# An antibody Fv against D-ribose pyranase

The target is D-ribose pyranase from Spiroplasma helicoides.

Target sequence: MLKSNFINSNILEVVSKMGHFDTICICDAGLPIPKEVVRIDLSYVKGKPPFLDLVNSFAEIFSFQKVILASEIKTENSENLNALKKIIDPNKMEFLPHEDFKKLTKNCVAIIRTGECTKFSNIILESGVNF

Starting Fv, numbered sequentially along each chain: VH: EVQLQQSGPELVQPGASVKISCKTSGYTSIRFWTHWVKQSHGKSLEWIGGIFPAIDYTSYKQSFKDKATLTVDKSSSTAYMELNSLTSEDSAVYYCATLKFRYWGQGTLVTVSA VL: DILLTQSPAILSVSPGERVSFSCRASQSVSDDLHWFQQRINGSPRLLIEYATQLVSGIPSRFSGSGSGTDFTLTINSVESEDIADYYCQQSFMEPLTFGSGTKLEIK

Structure prediction before any mutation:
């Protein structure tokens, strides 16, 4: 059996294929997901799984060099942003307006949907090098 | 290490345009904000705007919207700022910066002479 | 626009003294406040990011503190190479803004 605490096979398949600069998105329940992008839908009821729980678990298995968030999170959901800063060094964070954040999701190898219902709880993670 | 090399000094007449280049080396991806900053003689730094090349997104300080145009040539990793309709008020040193202002170009002196 | 007010305009100290630079924001910028050094004829150099985080390669005599509206850059023991102008800058919202600067002089 896998020794890792992270066991989701669909996520592990995608992550194992990612190279330097490839991107993956973890999103709230409301983010529109482009038709052409691989959808990994983990949601089952409102709020579950929470965005922060998935980001925290994902950060344990994924080497990233930067993340991108919507600028609106700073004022509309500072609670989740502050919690993210405990997981991810702020100097790795880049911000774009939400409309422009959505344009970047088209380039992601996959989008992982959570059940999160709080505003602007969406993050794009860019793969770094772990060697 | 990342380095930003800007084009050389410009001496121009009022009403002219100038295009300043900023070439990034030591890091091949232009996936970061490139910012442009004005510094008039003996004055503080003033943000002009920035460009996020991955989606061709540009943002400008309102006072520079009609003065400056930001572009990027992704194949050469070179950012450009064009300043139009130059006046003596535009005489300054202009900097490019990237990676959250960790790396700065050497500055480009623009002198607008009568 | 978020105004950053730096005080004093000039600091004059002897080598080895502790010096502090003040930056006040016109509204909260959370921890999105950064400190730069600019030596004569040089480009700005990032010293401290996100209020308190020392940038790699910057001497440990530099430190930052504060959050929200009131921020401080400190040099524990000033050296002659620290003669420069010092600026704060906020990245909380556009337009990005810089403070007016504080000039450090060594007696």
């Amino acid at each position: 059996m896998l020794k890792s605490n992270f066991i989701n096979s669909n996520i592990l398949e995608v992550v194992s294929k990612m190279g330097h600069f490839d991107t993956i998105c973890i999103c709230d329940a409301g983010l529109p997901i482009p038709k052409e992008v691989v959808r990994i839908d983990l949601s089952y009821v409102k709020g579950k799984p929470p965005f922060l729980d998935l980001v925290n678990s994902f950060a344990e298995i994924f080497s990233f060099q930067k993340v991108i968030l919507a600028s609106e999170i700073k004022t509309e959901n500072s609670e989740n942003l502050n919690a993210l800063k405990k997981i991810i060094d702020p100097n790795k964070m880049e911000f774009l307006p939400h409309e422009d954040f959505k344009k970047l999701t088209k380039n992601c190898v996959a989008i992982i949907r959570t059940g999160e219902c709080t505003k602007f709880s969406n993050i794009i993670l860019e793969s770094g090098v772990n060697f | 290490e990342v380095q930003l090399q800007q084009s050389g000094p410009e001496l121009v007449q009022p009403g002219a345009s100038v295009k300043i280049s900023c070439k990034t080396s030591g890091y091949t991806s232009i996936r970061f904000w490139t910012h442009w900053v004005k510094q008039s003689h003996g004055k503080s730094l003033e943000w002009i705007g920035g460009i996020f090349p991955a989606i061709d997104y540009t943002s400008y300080k309102q006072s520079f919207k009609d003065k400056a145009t930001l572009t990027v040539d992704k194949s050469s990793s070179t950012a450009y700022m064009e300043l139009n309709s130059l006046t003596s008020e535009d005489s300054a040193v202009y900097y490019c910066a990237t990676l959250k202002f960790r790396y700065w170009g050497q500055g480009t002196l623009v002198t607008v002479s009568a | 626009d978020i105004l950053l007010t730096q005080s004093p305009a000039i600091l004059s100290v002897s080598p080895g003294e502790r010096v502090s630079f003040s930056c006040r924001a016109s509204q909260s910028v959370s921890d999105d406040l950064h400190w730069f050094q600019q030596r004569i004829n040089g480009s700005p150099r990032l010293l401290i990011e996100y209020a308190t985080q020392l940038v790699s390669g910057i001497p440990s005599r530099f430190s930052g503190s504060g959050s929200g509206t009131d921020f401080t850059l400190t040099i524990n023991s000033v050296e002659s190479e620290d003669i420069a102008d010092y600026y704060c800058q906020q990245s909380f919202m556009e337009p990005l803004t810089f403070g007016s600067g504080t000039k450090l002089e060594i007696k």

All structures here are computed, and every gain, loss or tie in binding is a prediction rather than a measurement.

## The VL loops and the target's helices

Trial 1 makes the edits VL D32R+S91T. VL D32, in CDR-L1, forms a salt bridge with target K74, and VL S91, in CDR-L3, hydrogen-bonds to the same lysine through its backbone. The variant ranks far lower than the starting design and cannot be placed reliably on the target. A positive arginine facing the lysine is a plausible cause, although the effects of the two edits cannot be separated.

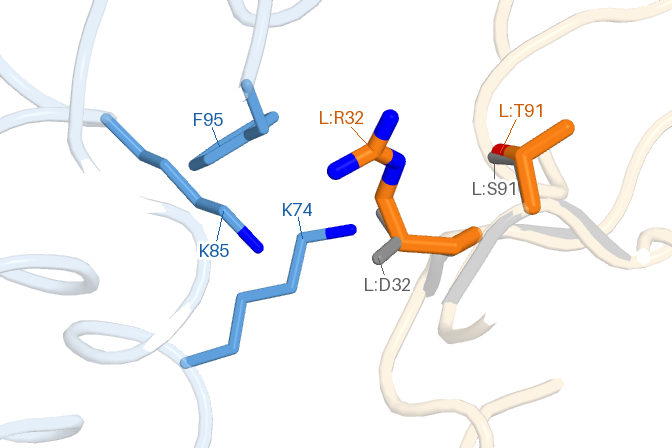
VL D32R+S91T near target K74, K85 and F95, with the variant laid onto the earlier pose, old side chains in gray, new ones in orange and target residues in blue. The close-ups each come from a single predicted structure, whose polar contacts are dashed; some don't hold up in repeat predictions, and the text doesn't count them.

In trial 2 the edit is VL Y50R, in CDR-L2. The tyrosine rests against target P90 and N91 and hydrogen-bonds to the P90 backbone. The change is predicted to impair binding. Arginine still lies against P90 and now hydrogen-bonds to N91, but the backbone bond is gone, as are the VH R31 salt bridge to target E126 and the packing of VH K100 on N91. A flat ring probably fits this helical patch better than a flexible, charged chain.

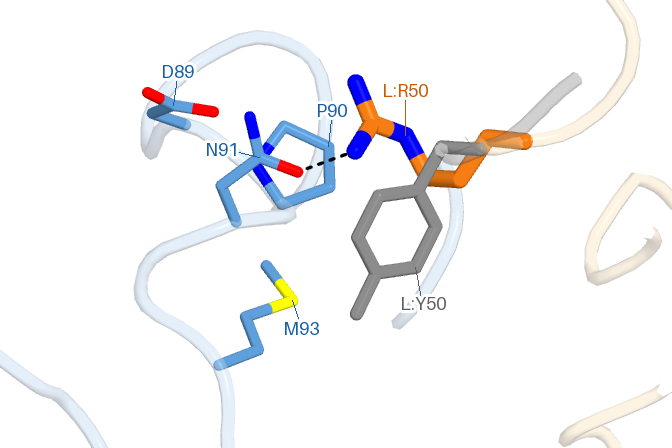
VL Y50R with target D89, P90, N91 and M93.

Trial 3 tests VL D31T, replacing a CDR-L1 aspartate that pairs with target K85. The variant scores about level with the starting design, which is retained. Threonine only grazes K85, so this salt bridge appears to contribute little, as is common for ion pairs open to water.

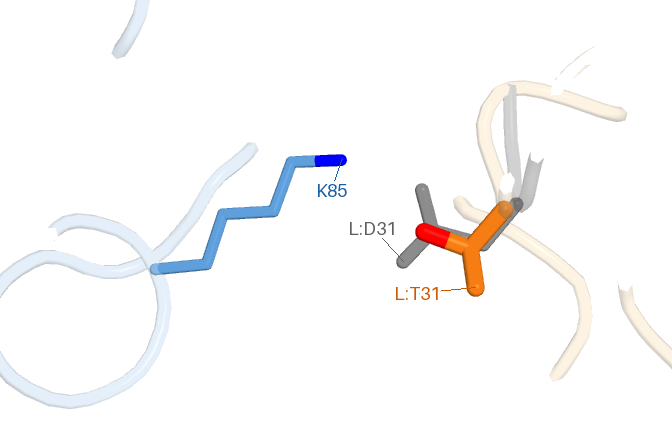
VL D31T with target K85.

Trial 4 combines VL S30F+Y50N. VL S30 lies just within reach of target K85, while VL Y50 covers P90 and N91. This pair scores far below the starting design, and no dependable complex emerges. Loss of the tyrosine ring would be consistent with trial 2, but the bulky new phenylalanine could also be responsible.

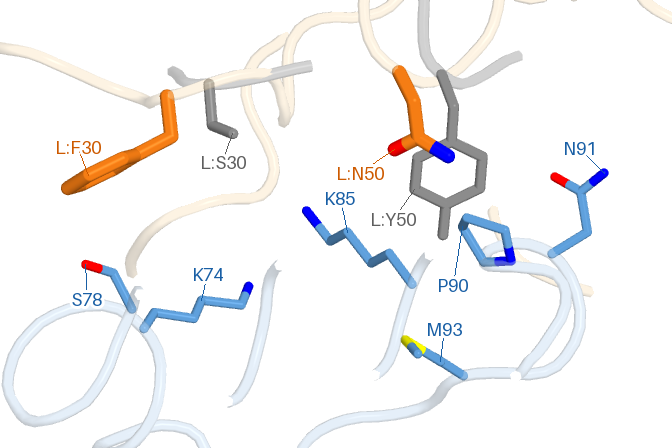
VL S30F+Y50N with target K74, S78, K85, P90, N91 and M93.

Trial 5 brings together VH R102A and VL Q53R. The CDR-H3 arginine brushes target N91, and the CDR-L2 glutamine makes only glancing contact with D89, P90 and N91. Predicted binding is essentially unchanged, and neither edit is kept. VL R53 gains a salt bridge to D89 in a target loop, VH A102 has no lasting contact, and VH F32 leaves target K66. The new ion pair may be worth little, or the losses may offset it.

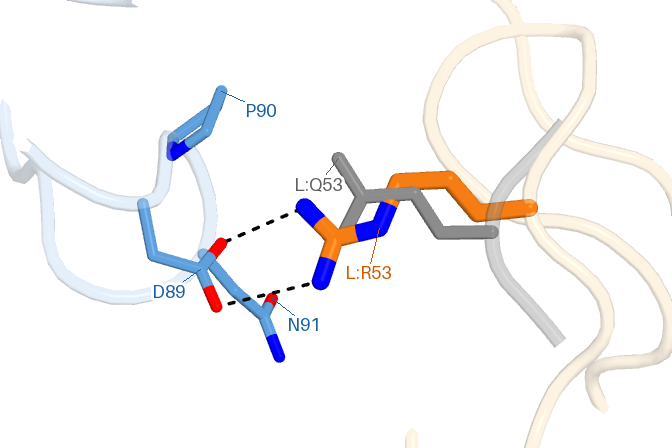
VL Q53R with target D89, P90 and N91.

## The CDR3 loops and CDR-L1

Trial 6 examines VL S91R on its own, at the serine whose backbone bonds to target K74. The variant ranks lower than the starting design. That bond survives, and VH K100 even gains a hydrogen bond to the target P90 backbone, so the contacts do not explain the result. A large cationic side chain may simply be hard to accommodate here.

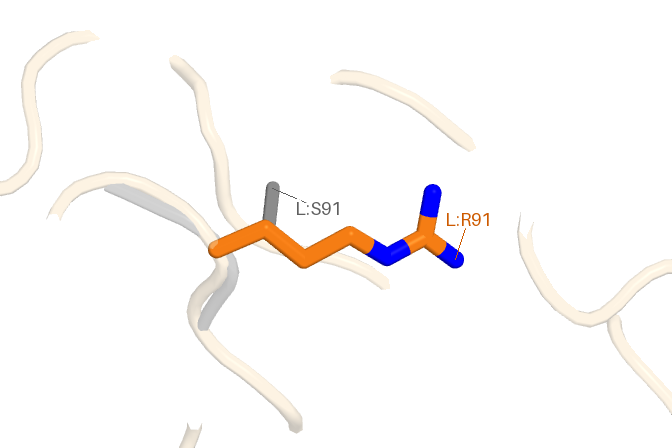
VL S91R, with no target residue near enough to be drawn.

Trial 7 makes VH L99G, at a CDR-H3 leucine that has no persistent contact with the target. The edit is predicted to improve binding, and the variant becomes the best design so far. Glycine makes no steady contact either, but VH F32 now packs against target I68, while VH R31 gives up its backbone hydrogen bond to K66. The benefit is probably indirect: removing the side chain may let the neighbouring loops settle differently.

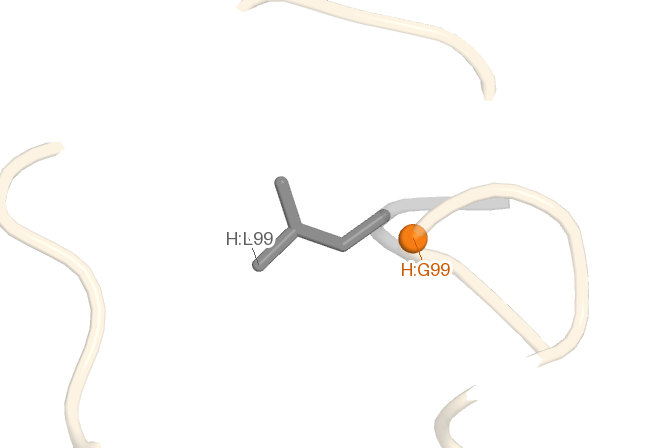
VH L99G, with no target residue within drawing range.

Trial 8 tries VL D31E, lengthening the acid that pairs with target K85. It scores below the best design so far. The salt bridge persists and VH R31 regains its bond to target K66, but VH F32 loses its packing on I68 and E94. Since threonine is tolerated here, the trouble is probably the extra length, which may shift the Fv as the ion pair forms.

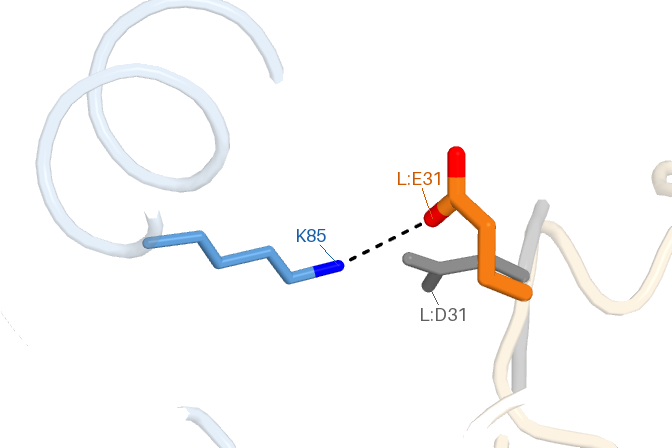
VL D31E with target K85.

## The VH loops and the target's strands

Trial 9 introduces VH I55K+Y57K in CDR-H2. The isoleucine lies against target L96, D100, K103 and L104, and the tyrosine against L96, P97 and D100. The variant ranks far lower than the best design so far, with no trustworthy pose. Although D100 offers a negative charge, much of this surface is nonpolar. The lysines probably cover it poorly, and target K103 may repel them.

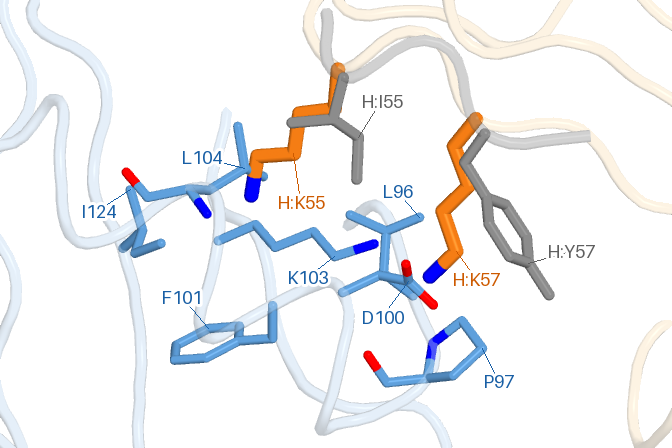
VH I55K+Y57K laid onto the earlier pose, with target L96, P97, D100, F101, K103, L104 and I124.

Trial 10 pairs VH W33V with VL E49Q. The CDR-H1 tryptophan hydrogen-bonds to the backbone of target F95, and the framework glutamate is at this stage only marginally in contact with N91. Together the edits are predicted to impair binding greatly. Valine packs on target E94 and bonds to it through its own backbone, but the F95 bond is lost. VH F32 also leaves I68 and VH I55 leaves L96, though VH R31 recovers its bond to K66. With VL Q49 still just skimming N91, the missing indole is the likelier cause, but it is not tested alone.

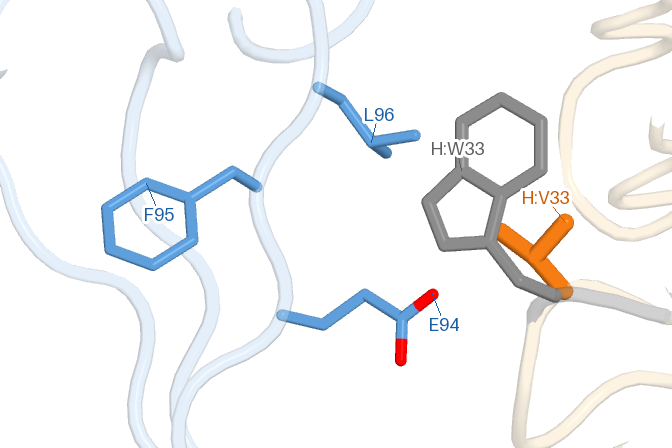
VH W33V with target E94, F95 and L96.

Trial 11 tests VH R31Y in CDR-H1, where the arginine lies on target F21 and forms a salt bridge with E126. The variant scores above the best design so far and takes its place, retaining VH L99G. Tyrosine nestles against target T23, I68, L104 and E126. VH S29 now packs on F21 and hydrogen-bonds to E126, and VH W33 packs on E94, while VH F32 withdraws from I68 and E94, and VH I55 from L96. The ring seems to fill a partly nonpolar site between strands and helix, outweighing the lost ion pair.

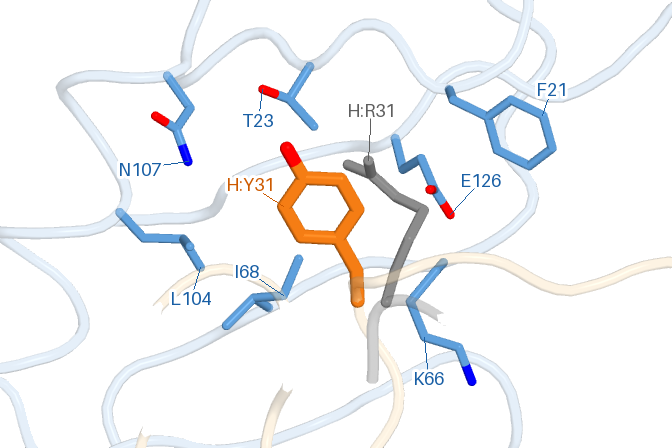
VH R31Y, with the old binder laid onto the new pose, among target F21, T23, K66, I68, L104, N107 and E126.

In trial 12 the edits are VH S29V+F52I. The serine contacts target F21 and hydrogen-bonds to E126, and the CDR-H2 phenylalanine rests on E94, L96 and L104. The variant falls far below the best design so far in the ranking, and its placement on the target is uncertain. Valine lacks the hydroxyl and isoleucine offers less surface than a ring, so either loss, or both, could be responsible.

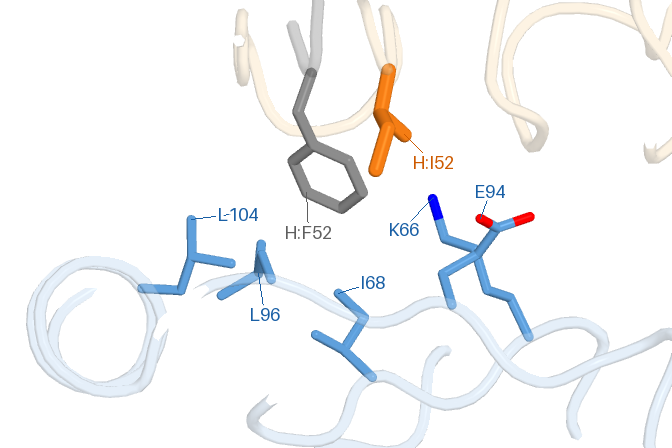
VH F52I with target K66, I68, E94, L96 and L104.

Trial 13 makes VH F32D, at a CDR-H1 ring that leans on target K66. The variant ranks about even with the best design so far and is not adopted. Aspartate keeps that packing and adds a salt bridge to K66, but it also sits close to the like-charged target E94. VL Y50 gains packing on N91, while VH F52 loses it on E94 and VH K100 on M93. Attraction and repulsion may roughly cancel, and the ring itself appears dispensable.

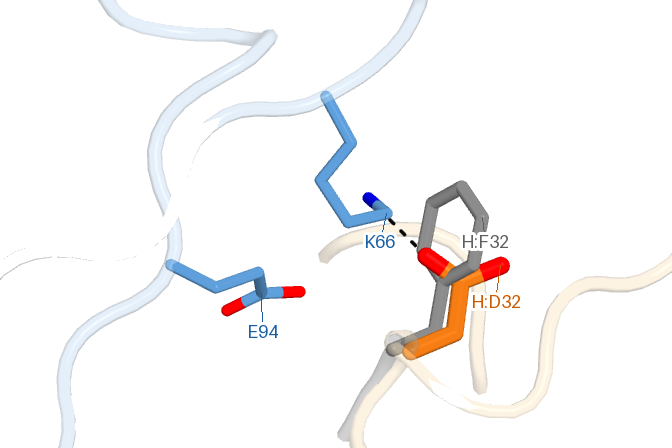
VH F32D with target K66 and E94.

## CDR-H1, CDR-H2 and the VL framework

Trial 14 combines VH S29W+A54Y. The serine engages target F21 and E126, whereas the CDR-H2 alanine scarcely reaches L104 and N107. This pair scores far below the best design so far. VH Y54 packs on both helix residues and hydrogen-bonds to N107, but VH W29 finds no stable contact. VH Y31 leaves L104 and engages K66, VH F32 meets E94, and VH I55 and VH Y57 lose K103 and L96 respectively. As in trial 12, losing the serine is a suspect, though the added bulk may also push the loops out of place.

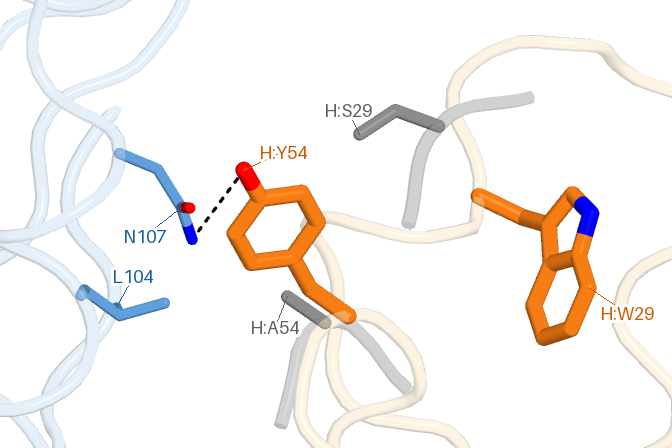
VH S29W+A54Y, with the old binder laid onto the new pose, beside target L104 and N107.

Trial 15 joins VH F32S to VL E49H. The phenylalanine packs on target K66, and the framework glutamate hydrogen-bonds to N91 in the current model. The variant ranks higher and becomes the best design so far, with both edits carried forward. Serine hydrogen-bonds to K66, and histidine both bonds to N91 and packs against it, although VH S29 loses its packing on F21. Serine may satisfy the lysine without placing a negative charge beside target E94, and histidine adds a contact surface. Neither edit can be credited alone.

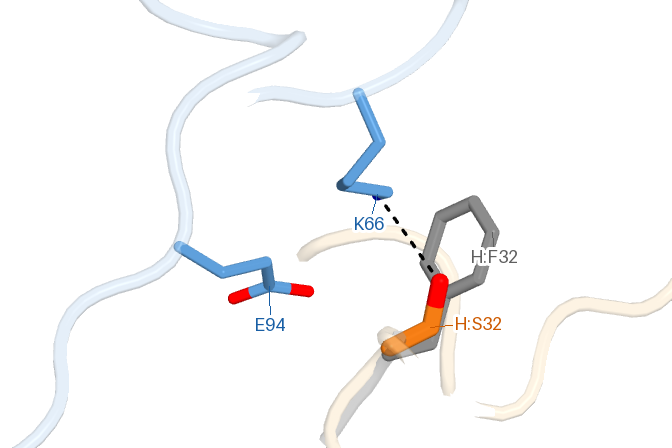
VH F32S with target K66 and E94.

Trial 16 tests VH I55F, where the isoleucine fits against target D100, K103 and L104. The edit is predicted to impair binding and is set aside. Phenylalanine reaches L96 and keeps D100 and L104, but no longer packs on K103. VH F52 also loses L104, and VH Y27 loses F21. The larger ring probably displaces its neighbours, suggesting that shape matters here as well as hydrophobicity.

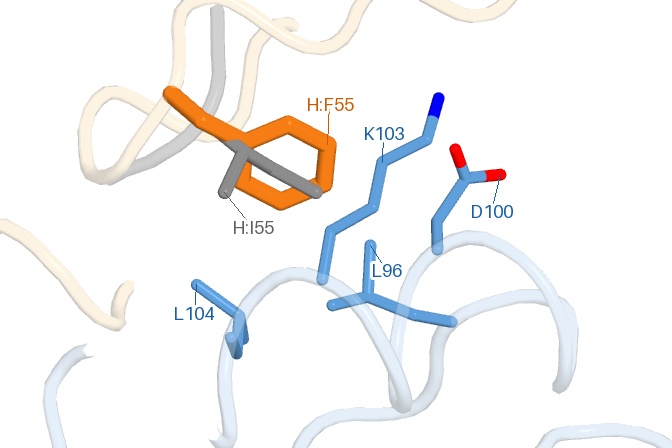
VH I55F with target L96, D100, K103 and L104.

## What the target asks of a binder

The best design overall comes from trial 15 and carries VH R31Y+F32S+L99G and VL E49H. It ranks far higher than the starting design, and its interface is modelled with confidence.

Final Fv: VH: EVQLQQSGPELVQPGASVKISCKTSGYTSIYSWTHWVKQSHGKSLEWIGGIFPAIDYTSYKQSFKDKATLTVDKSSSTAYMELNSLTSEDSAVYYCATGKFRYWGQGTLVTVSA VL: DILLTQSPAILSVSPGERVSFSCRASQSVSDDLHWFQQRINGSPRLLIHYATQLVSGIPSRFSGSGSGTDFTLTINSVESEDIADYYCQQSFMEPLTFGSGTKLEIK

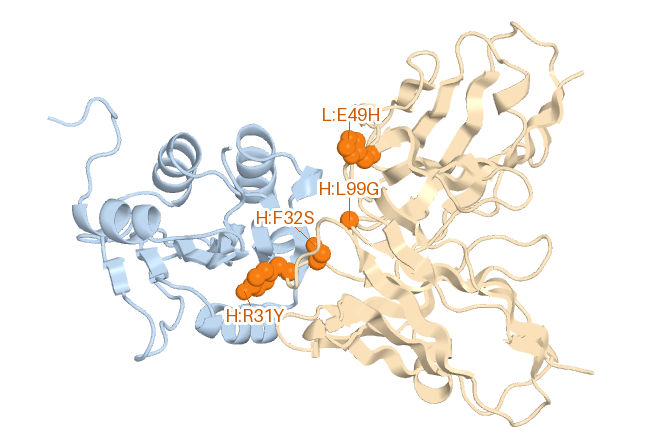
The whole final complex, with the target in pale blue, the binder in pale orange and the side chains that differ from the start as orange spheres.

The predictions favor aromatic and nonpolar cover for the target's strands and the adjoining helix. Tyrosine at VH 31 fits against T23, I68, L104 and E126, and compact isoleucine at VH 55 suits D100, K103 and L104. VH W33, VH F52 and VH Y57 surround target L96 and appear worth keeping, although each is changed only alongside another edit. Glycine is preferred to leucine at VH 99, even without a direct contact.

At the polar sites, the favored design uses serine at VH 29 for target E126, serine at VH 32 for K66, and histidine at VL 49 for N91. VL Y50 covers P90, and VH K100 reaches N91 and M93. Target K74 is held by VL D32 and the backbones of VL S91 and VL F92. The evidence for VH S29, VH S32, VL H49 and VL D32 comes from paired edits.

The predictions argue against arginine at VL 50 or VL 91, glutamate at VL 31 and phenylalanine at VH 55. Less certainly, they disfavor a positive charge facing target K74, lysines over the L96 patch, and larger nonpolar residues at VH 29. Salt bridges to target K85, D89 and K66 show no clear predicted benefit, so close packing and well-placed hydrogen bonds look like better guides on this surface than added charge.